# Shaping a minibinder interface against a bacterial GxxExxY protein

The target is a GxxExxY protein from bacteria, possibly a single domain of a longer chain.

Target sequence: MTENELSNKVIGVAIELHRVLGPGLLESAYENALAYELREIGLNVMQQVPMPFIYKEVKLDVGYRIDLLIEDKILIEVKSVEALAPVHFAQVLTYLNLSDLKLGLLLNFNTKLLKDGIHRVINNL

Starting minibinder, 80 residues: MKIDMTYEEVSEKIFRLLRKARKGEATKDDFILLDILLIQAYEAYEGGQFIDEDGNPLSKEDIMELLKEYLELFEESQRR

The site includes a largely nonpolar helical stretch of the target, from P86 to L98. Beside it lie a target loop from F53 to Y64, which mixes hydrophobic and charged residues, and the target's tail, I122 to L125. The binder meets these mainly through its second and third helices.

All structures and binding effects described here are inferred by computation, not observed in experiments. Each design is compared with the template, meaning the best design so far. Substitutions are always in the binder, and target residues are identified as such.

## Helices 2 and 3 across the site

The first design, F74G, removes a helix 3 ring that rests against target L93 and L125. The variant is predicted to bind far less strongly than the template, and no reliable bound arrangement emerges. Glycine probably leaves a hydrophobic gap and may also loosen the helix.

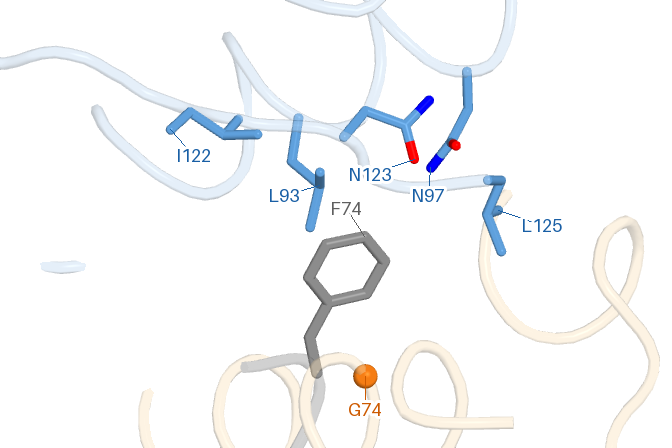
F74G near target L93, N97, I122, N123 and L125, with the old side chain in gray, the new residue in orange and target residues in blue. The close-ups each come from a single predicted structure, whose polar contacts are dashed; the text follows the consensus of the predictions, so the two can differ.

Q40Y replaces a helix 2 glutamine that has no persistent contact with the target. The variant is modelled as a better binder and becomes the template. The tyrosine finds no lasting partner either. Elsewhere, binder M1 gains target V58 while binder F74 and Q78 lose their packing against target L125, so the contacts do not clearly explain the gain.

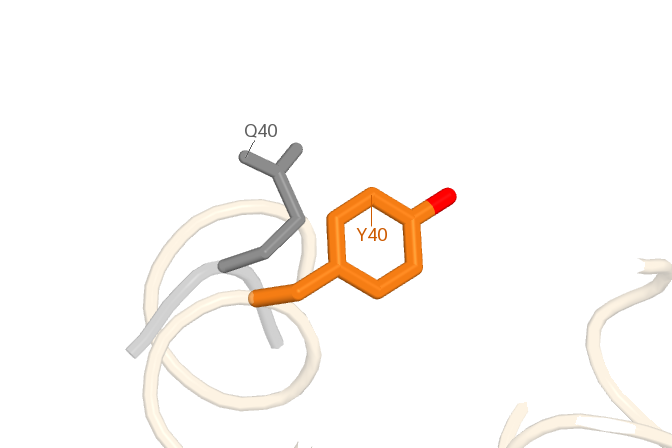
Q40Y, with no target residue near enough to be drawn.

S77A changes a helix 3 serine that also lacks a consistent target partner. This form is predicted to perform far better and is carried forward. The alanine only grazes target L125, but binder F31 and F74 now pack against that leucine, and binder E43 hydrogen-bonds to target Q91. Alanine favors helices more than serine does, so it may steady the surface around the target's tail.

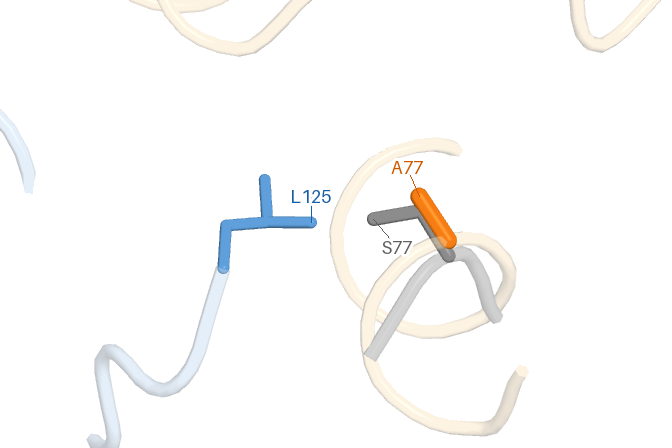
S77A beside target L125.

I32Y+Y70I+Q78F alters both helices. Binder I32 touches target Y55 and N97, binder Y70 touches target L93, and binder Q78 hydrogen-bonds to the backbone of the target's tail. The variant is expected to bind far less strongly than the template. It cannot be placed on the target with confidence, and no single substitution can be blamed.

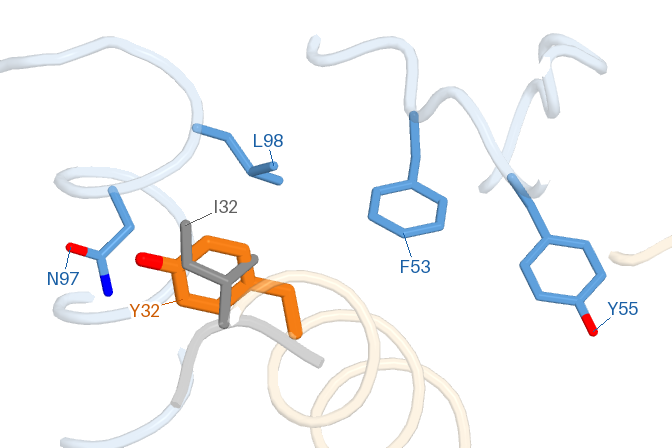
I32Y among target F53, Y55, N97 and L98.

In D4Y+D35H+L37V, the loop residue D4 lies at the fringe of target E57 and K59. On helix 2, D35 contacts target A90 and hydrogen-bonds to target T94, while binder L37 brushes target V58. The computed result is a far worse binder with no dependable docking geometry. Crowding by histidine at the closely engaged position 35 is plausible, though this design does not isolate it.

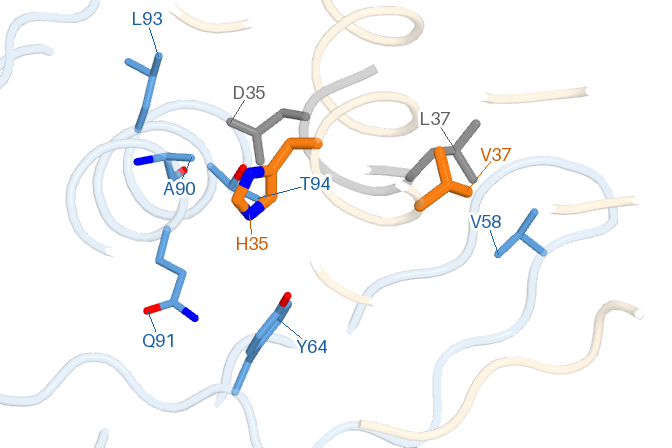
D35H and L37V with target V58, Y64, A90, Q91, L93 and T94.

## Around the target's helix and tail

K28Y replaces a helix 2 lysine that forms a salt bridge with target D100 and leans on target L125. The predicted performance is far worse than the template's. Tyrosine keeps the leucine contact but has no positive charge to offer the aspartate, which may account for the loss.

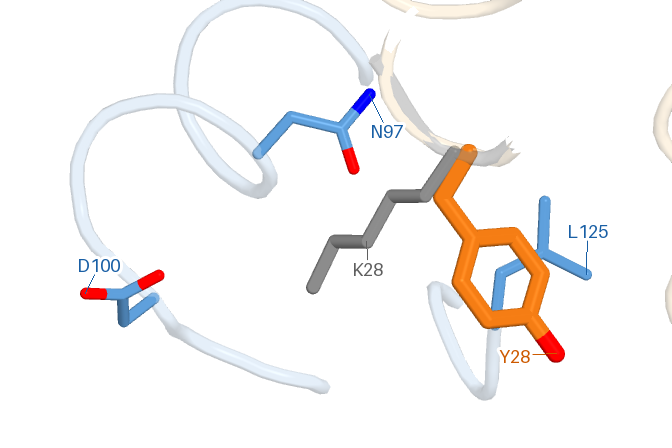
K28Y near target N97, D100 and L125.

F74W enlarges the ring that sits against target L93, N123 and L125. In the model, this variant binds less strongly than the template. Tryptophan keeps those partners and adds target I122, but its double ring probably fits the space less comfortably. Touching more of the target does not guarantee a better fit.

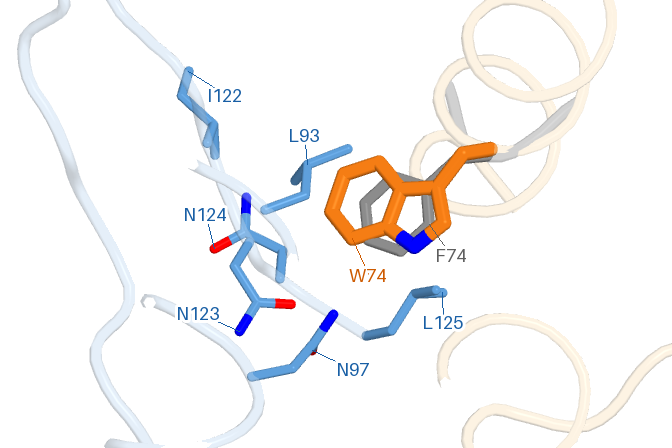
F74W amid target L93, N97 and I122 to L125.

L71F changes a helix 3 leucine nestled against target P86, F89 and A90. The variant is predicted to be a far worse binder. The ring retains target F89 but trades the other partners for target L93, and binder M64 loses target A85 and P86. The rigid ring seems to disturb how helix 3 sits at the start of the target helix.

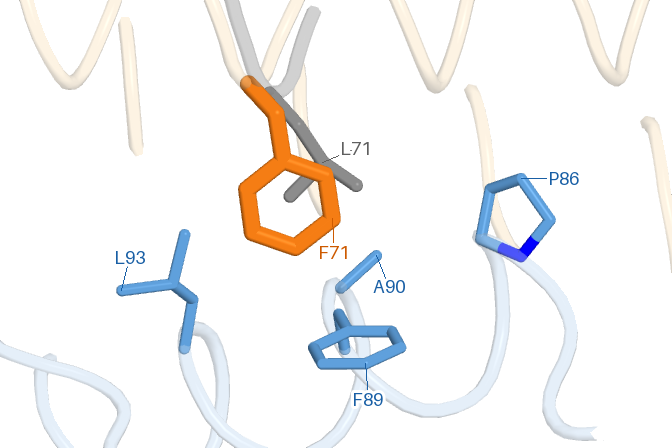
L71F against target P86, F89, A90 and L93.

D35M replaces the aspartate that packs against target A90 and T94 and hydrogen-bonds to the latter. This form is computed to perform far worse than the template. Methionine reaches target L93, T94 and N97, while binder Y70 loses target L93. The hydrogen bond is gone, but the trouble may simply be a long side chain in a tight space.

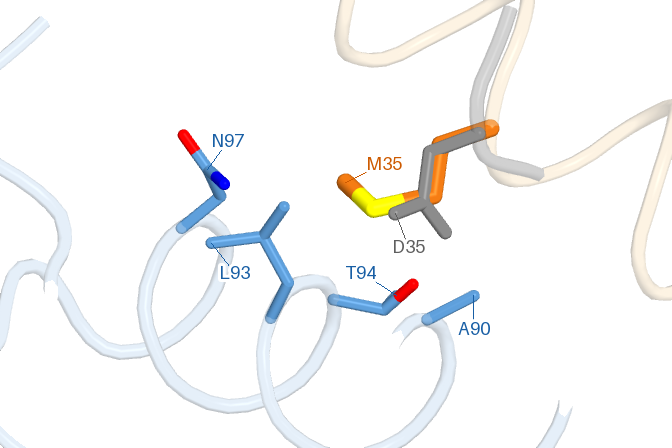
D35M facing target A90, L93, T94 and N97.

Q78W exchanges the helix 3 glutamine that hydrogen-bonds to the backbone of target I122 and N124 and touches target L125. The variant is expected to bind far less strongly. Tryptophan merely rests on target N124. A glutamine amide can both donate and accept hydrogen bonds, which likely suits this exposed backbone better than a bulky ring does.

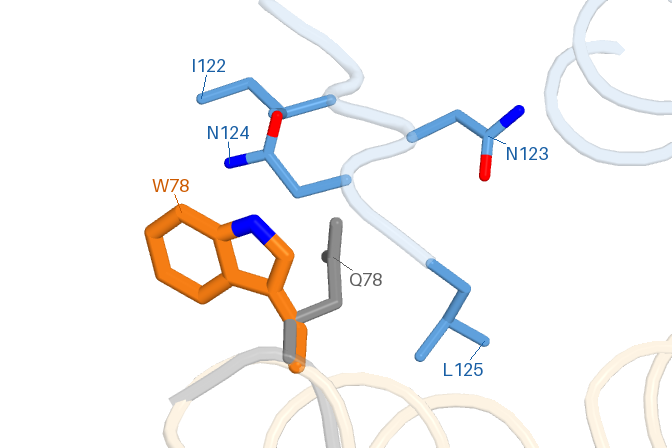
Q78W alongside target I122, N123, N124 and L125.

I39W puts a large aromatic group on helix 2, where isoleucine meets target A90 and Q91. It is modelled as a far worse binder than the template. Tryptophan spreads over target Y64, Q91, T94 and Y95, and binder M1 gains a backbone hydrogen bond to target Y64, but binder E43 loses its bond to target Q91. The extra bulk probably upsets the fit between the helices.

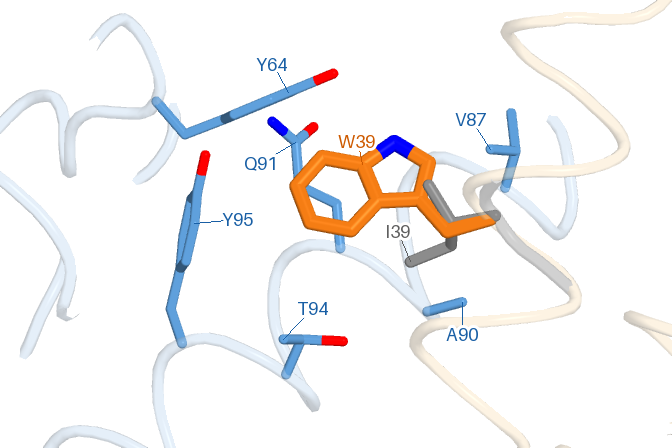
I39W with target Y64, V87, A90, Q91, T94 and Y95.

## The rim of the site and helix 3

M1R+F31M+M64Q changes scattered positions. The terminal M1 touches target L60 and Y64, binder F31 on helix 2 touches target L125, and binder M64 on helix 3 covers target A85 to V87. This form is predicted to perform better and becomes the template.

The arginine now meets target V62, the new methionine keeps target L125, and the glutamine hydrogen-bonds to the backbone of target V87. Helix 2 also gains packing against target Y55 and V58. Closer seating on that loop may help, though the credit belongs to the set.

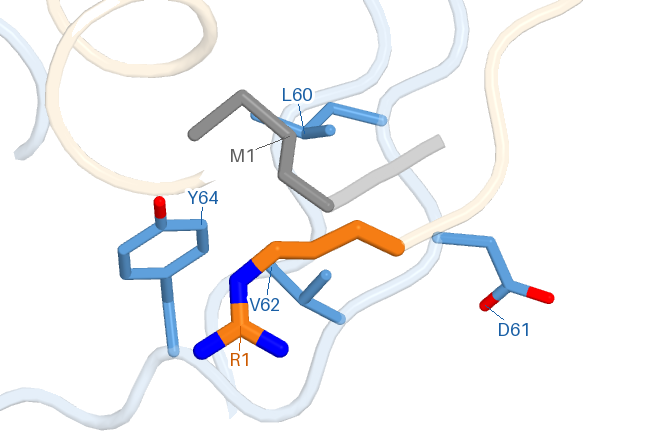
M1R near target L60, D61, V62 and Y64.

Q78Y offers a ring with a hydroxyl in place of the glutamine bonded to the backbone of target I122 and N124. Computed binding is weaker than the template's. Tyrosine packs against and hydrogen-bonds to target N124 but loses target I122 and L125, so it appears to replace only part of what glutamine does.

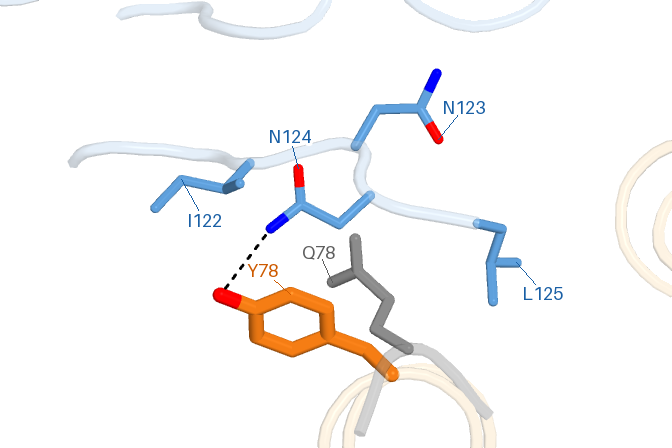
Q78Y beside target I122 to L125.

F74Y adds a hydroxyl to the ring lying against target L93 and L125. The variant is predicted to be about as good a binder as the template, which stays unchanged. The packing survives and a hydrogen bond to target N123 appears. That bond may only repay the cost of taking the hydroxyl out of water.

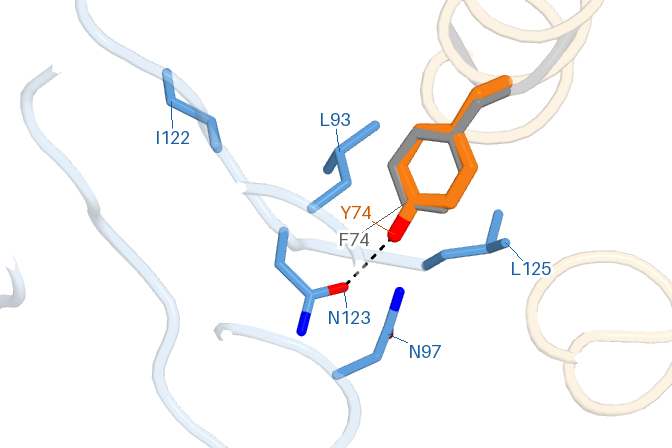
F74Y among target L93, N97, I122, N123 and L125.

Q64M restores methionine where glutamine bonds to the backbone of target V87. Its modelled performance is on a par with the template, so glutamine stays. Methionine packs against target A85 and P86, apparently an even trade. This suggests that the earlier gain from M1R+F31M+M64Q owes more to one or both of the other substitutions.

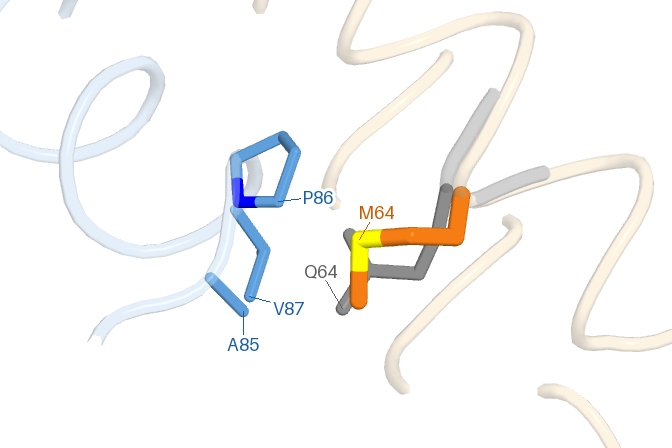
Q64M next to target A85, P86 and V87.

## The face of helix 2 and its surroundings

K13S+D35K+L67F alters each helix. Binder K13 forms a salt bridge with target E57, binder D35 hydrogen-bonds to target T94, and binder L67 contacts target P86 and V87. The variant is expected to bind far less strongly, and no trustworthy complex results. A lost salt bridge, a long charged residue at position 35 and a bulkier one at 67 could each contribute.

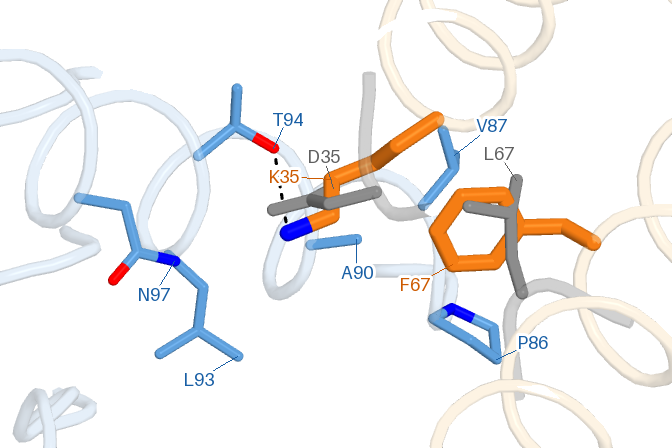
D35K and L67F with target P86, V87, A90, L93, T94 and N97.

D35A+Y42W+F74Y shortens the residue facing target A90 and T94, enlarges a helix 2 ring on target V87, and modifies the ring on target L93 and L125. The variant is predicted to be a better binder, and all three substitutions enter the template.

The alanine only skims target T94, the tryptophan keeps target V87, and the tyrosine adds hydrogen bonds to target N97 and N123. Binder I36, I39 and Y70 gain packing along the target helix. The aspartate's hydrogen bonds are evidently dispensable here, and a small residue may let the helices settle together. F74Y alone makes little difference, but D35A and Y42W are not tested separately.

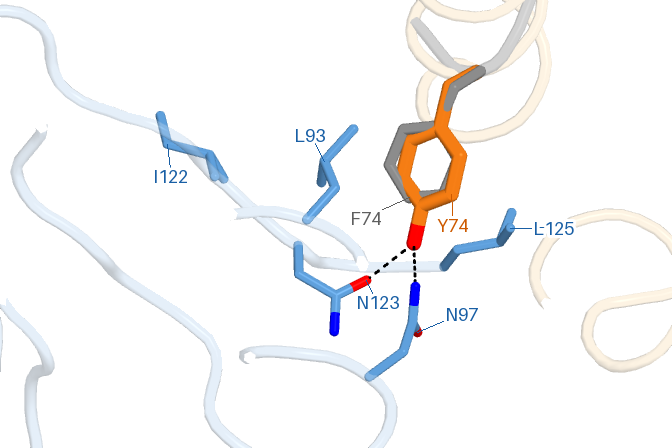
F74Y in the combined design, with target L93, N97, I122, N123 and L125.

I32M replaces the branched helix 2 side chain between target Y55 and N97. This form is computed to perform worse than the template. Methionine keeps both partners and reaches target L98, so lost contacts do not explain the result. Its more flexible chain may cost more to hold in place.

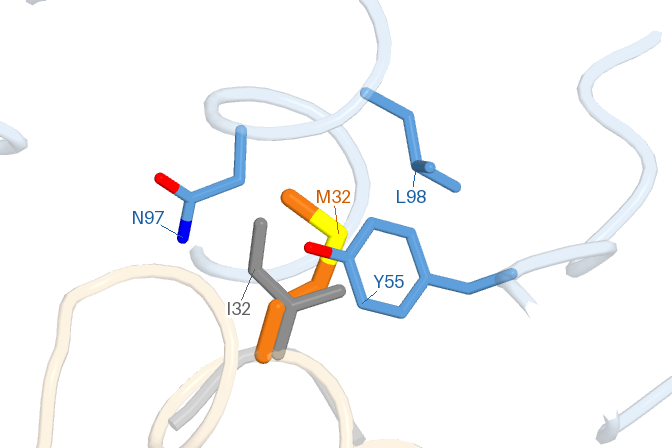
I32M near target Y55, N97 and L98.

E46A+D62R+Q64E redistributes charge. Binder E46 in a loop and D62 on helix 3 have no regular target partners, while binder Q64 now rests on target P86. The variant is predicted to bind about as strongly as the template and is not carried forward. Glutamate keeps the proline contact and the other two positions remain unengaged, suggesting a tolerant periphery.

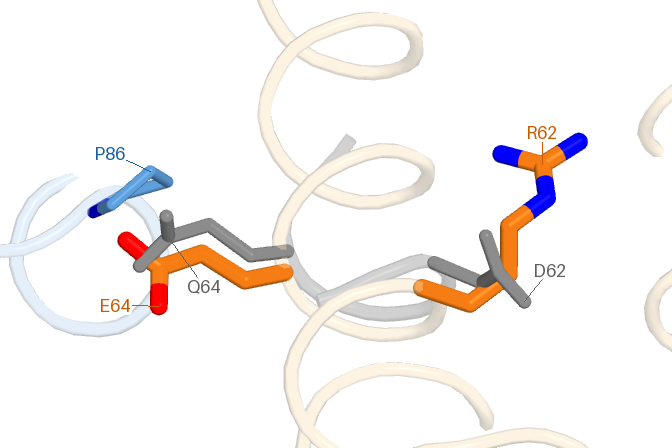
Q64E and D62R, with target P86.

## The whole interface

The best design overall carries M1R+F31M+D35A+Q40Y+Y42W+M64Q+F74Y+S77A. It is predicted to bind far better than the starting design, with a confidently modelled interface.

Final sequence: RKIDMTYEEVSEKIFRLLRKARKGEATKDDMILLAILLIYAWEAYEGGQFIDEDGNPLSKEDIQELLKEYLELYEEAQRR

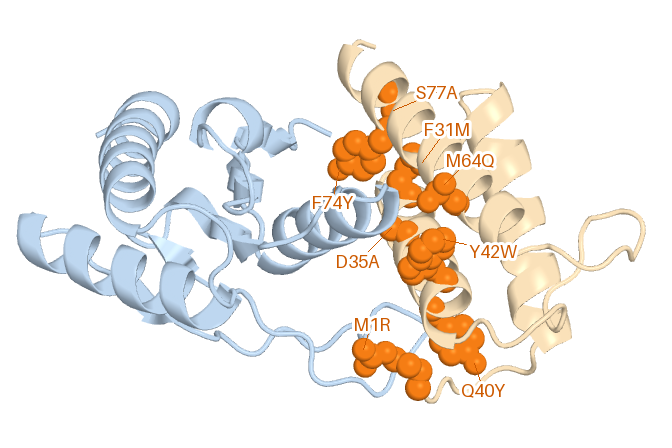
The final complex, with the target in pale blue, the binder in pale orange and side chains that differ from the start as orange spheres.

The predictions favor branched aliphatic side chains at the center of the interface: binder I32 against target Y55 and N97, and binder I39 and L71 along the target helix. Near the target's tail, they favor phenylalanine or tyrosine at binder position 74, alanine at 77, and glutamine at 78 to bond with the backbone. Position 35 appears to need a short side chain, with alanine in the best design.

Along the target loop, the best design places L33, I36, L37 and Y40 against nonpolar surface. It also retains salt bridges from binder K13 to target E57 and from binder D29 to target K56, though neither is tested alone. Lysine is preferred to tyrosine at binder position 28, even though its salt bridge is not among the final contacts, while position 64 accepts either polar or nonpolar residues.

The predictions argue against removing the ring at 74 or expanding it to tryptophan, putting aromatic groups at 39, 71 or 78, using methionine at 32, and placing long or bulky residues at 35. This target appears to reward side chains that match the available space more than those that reach extra neighbors.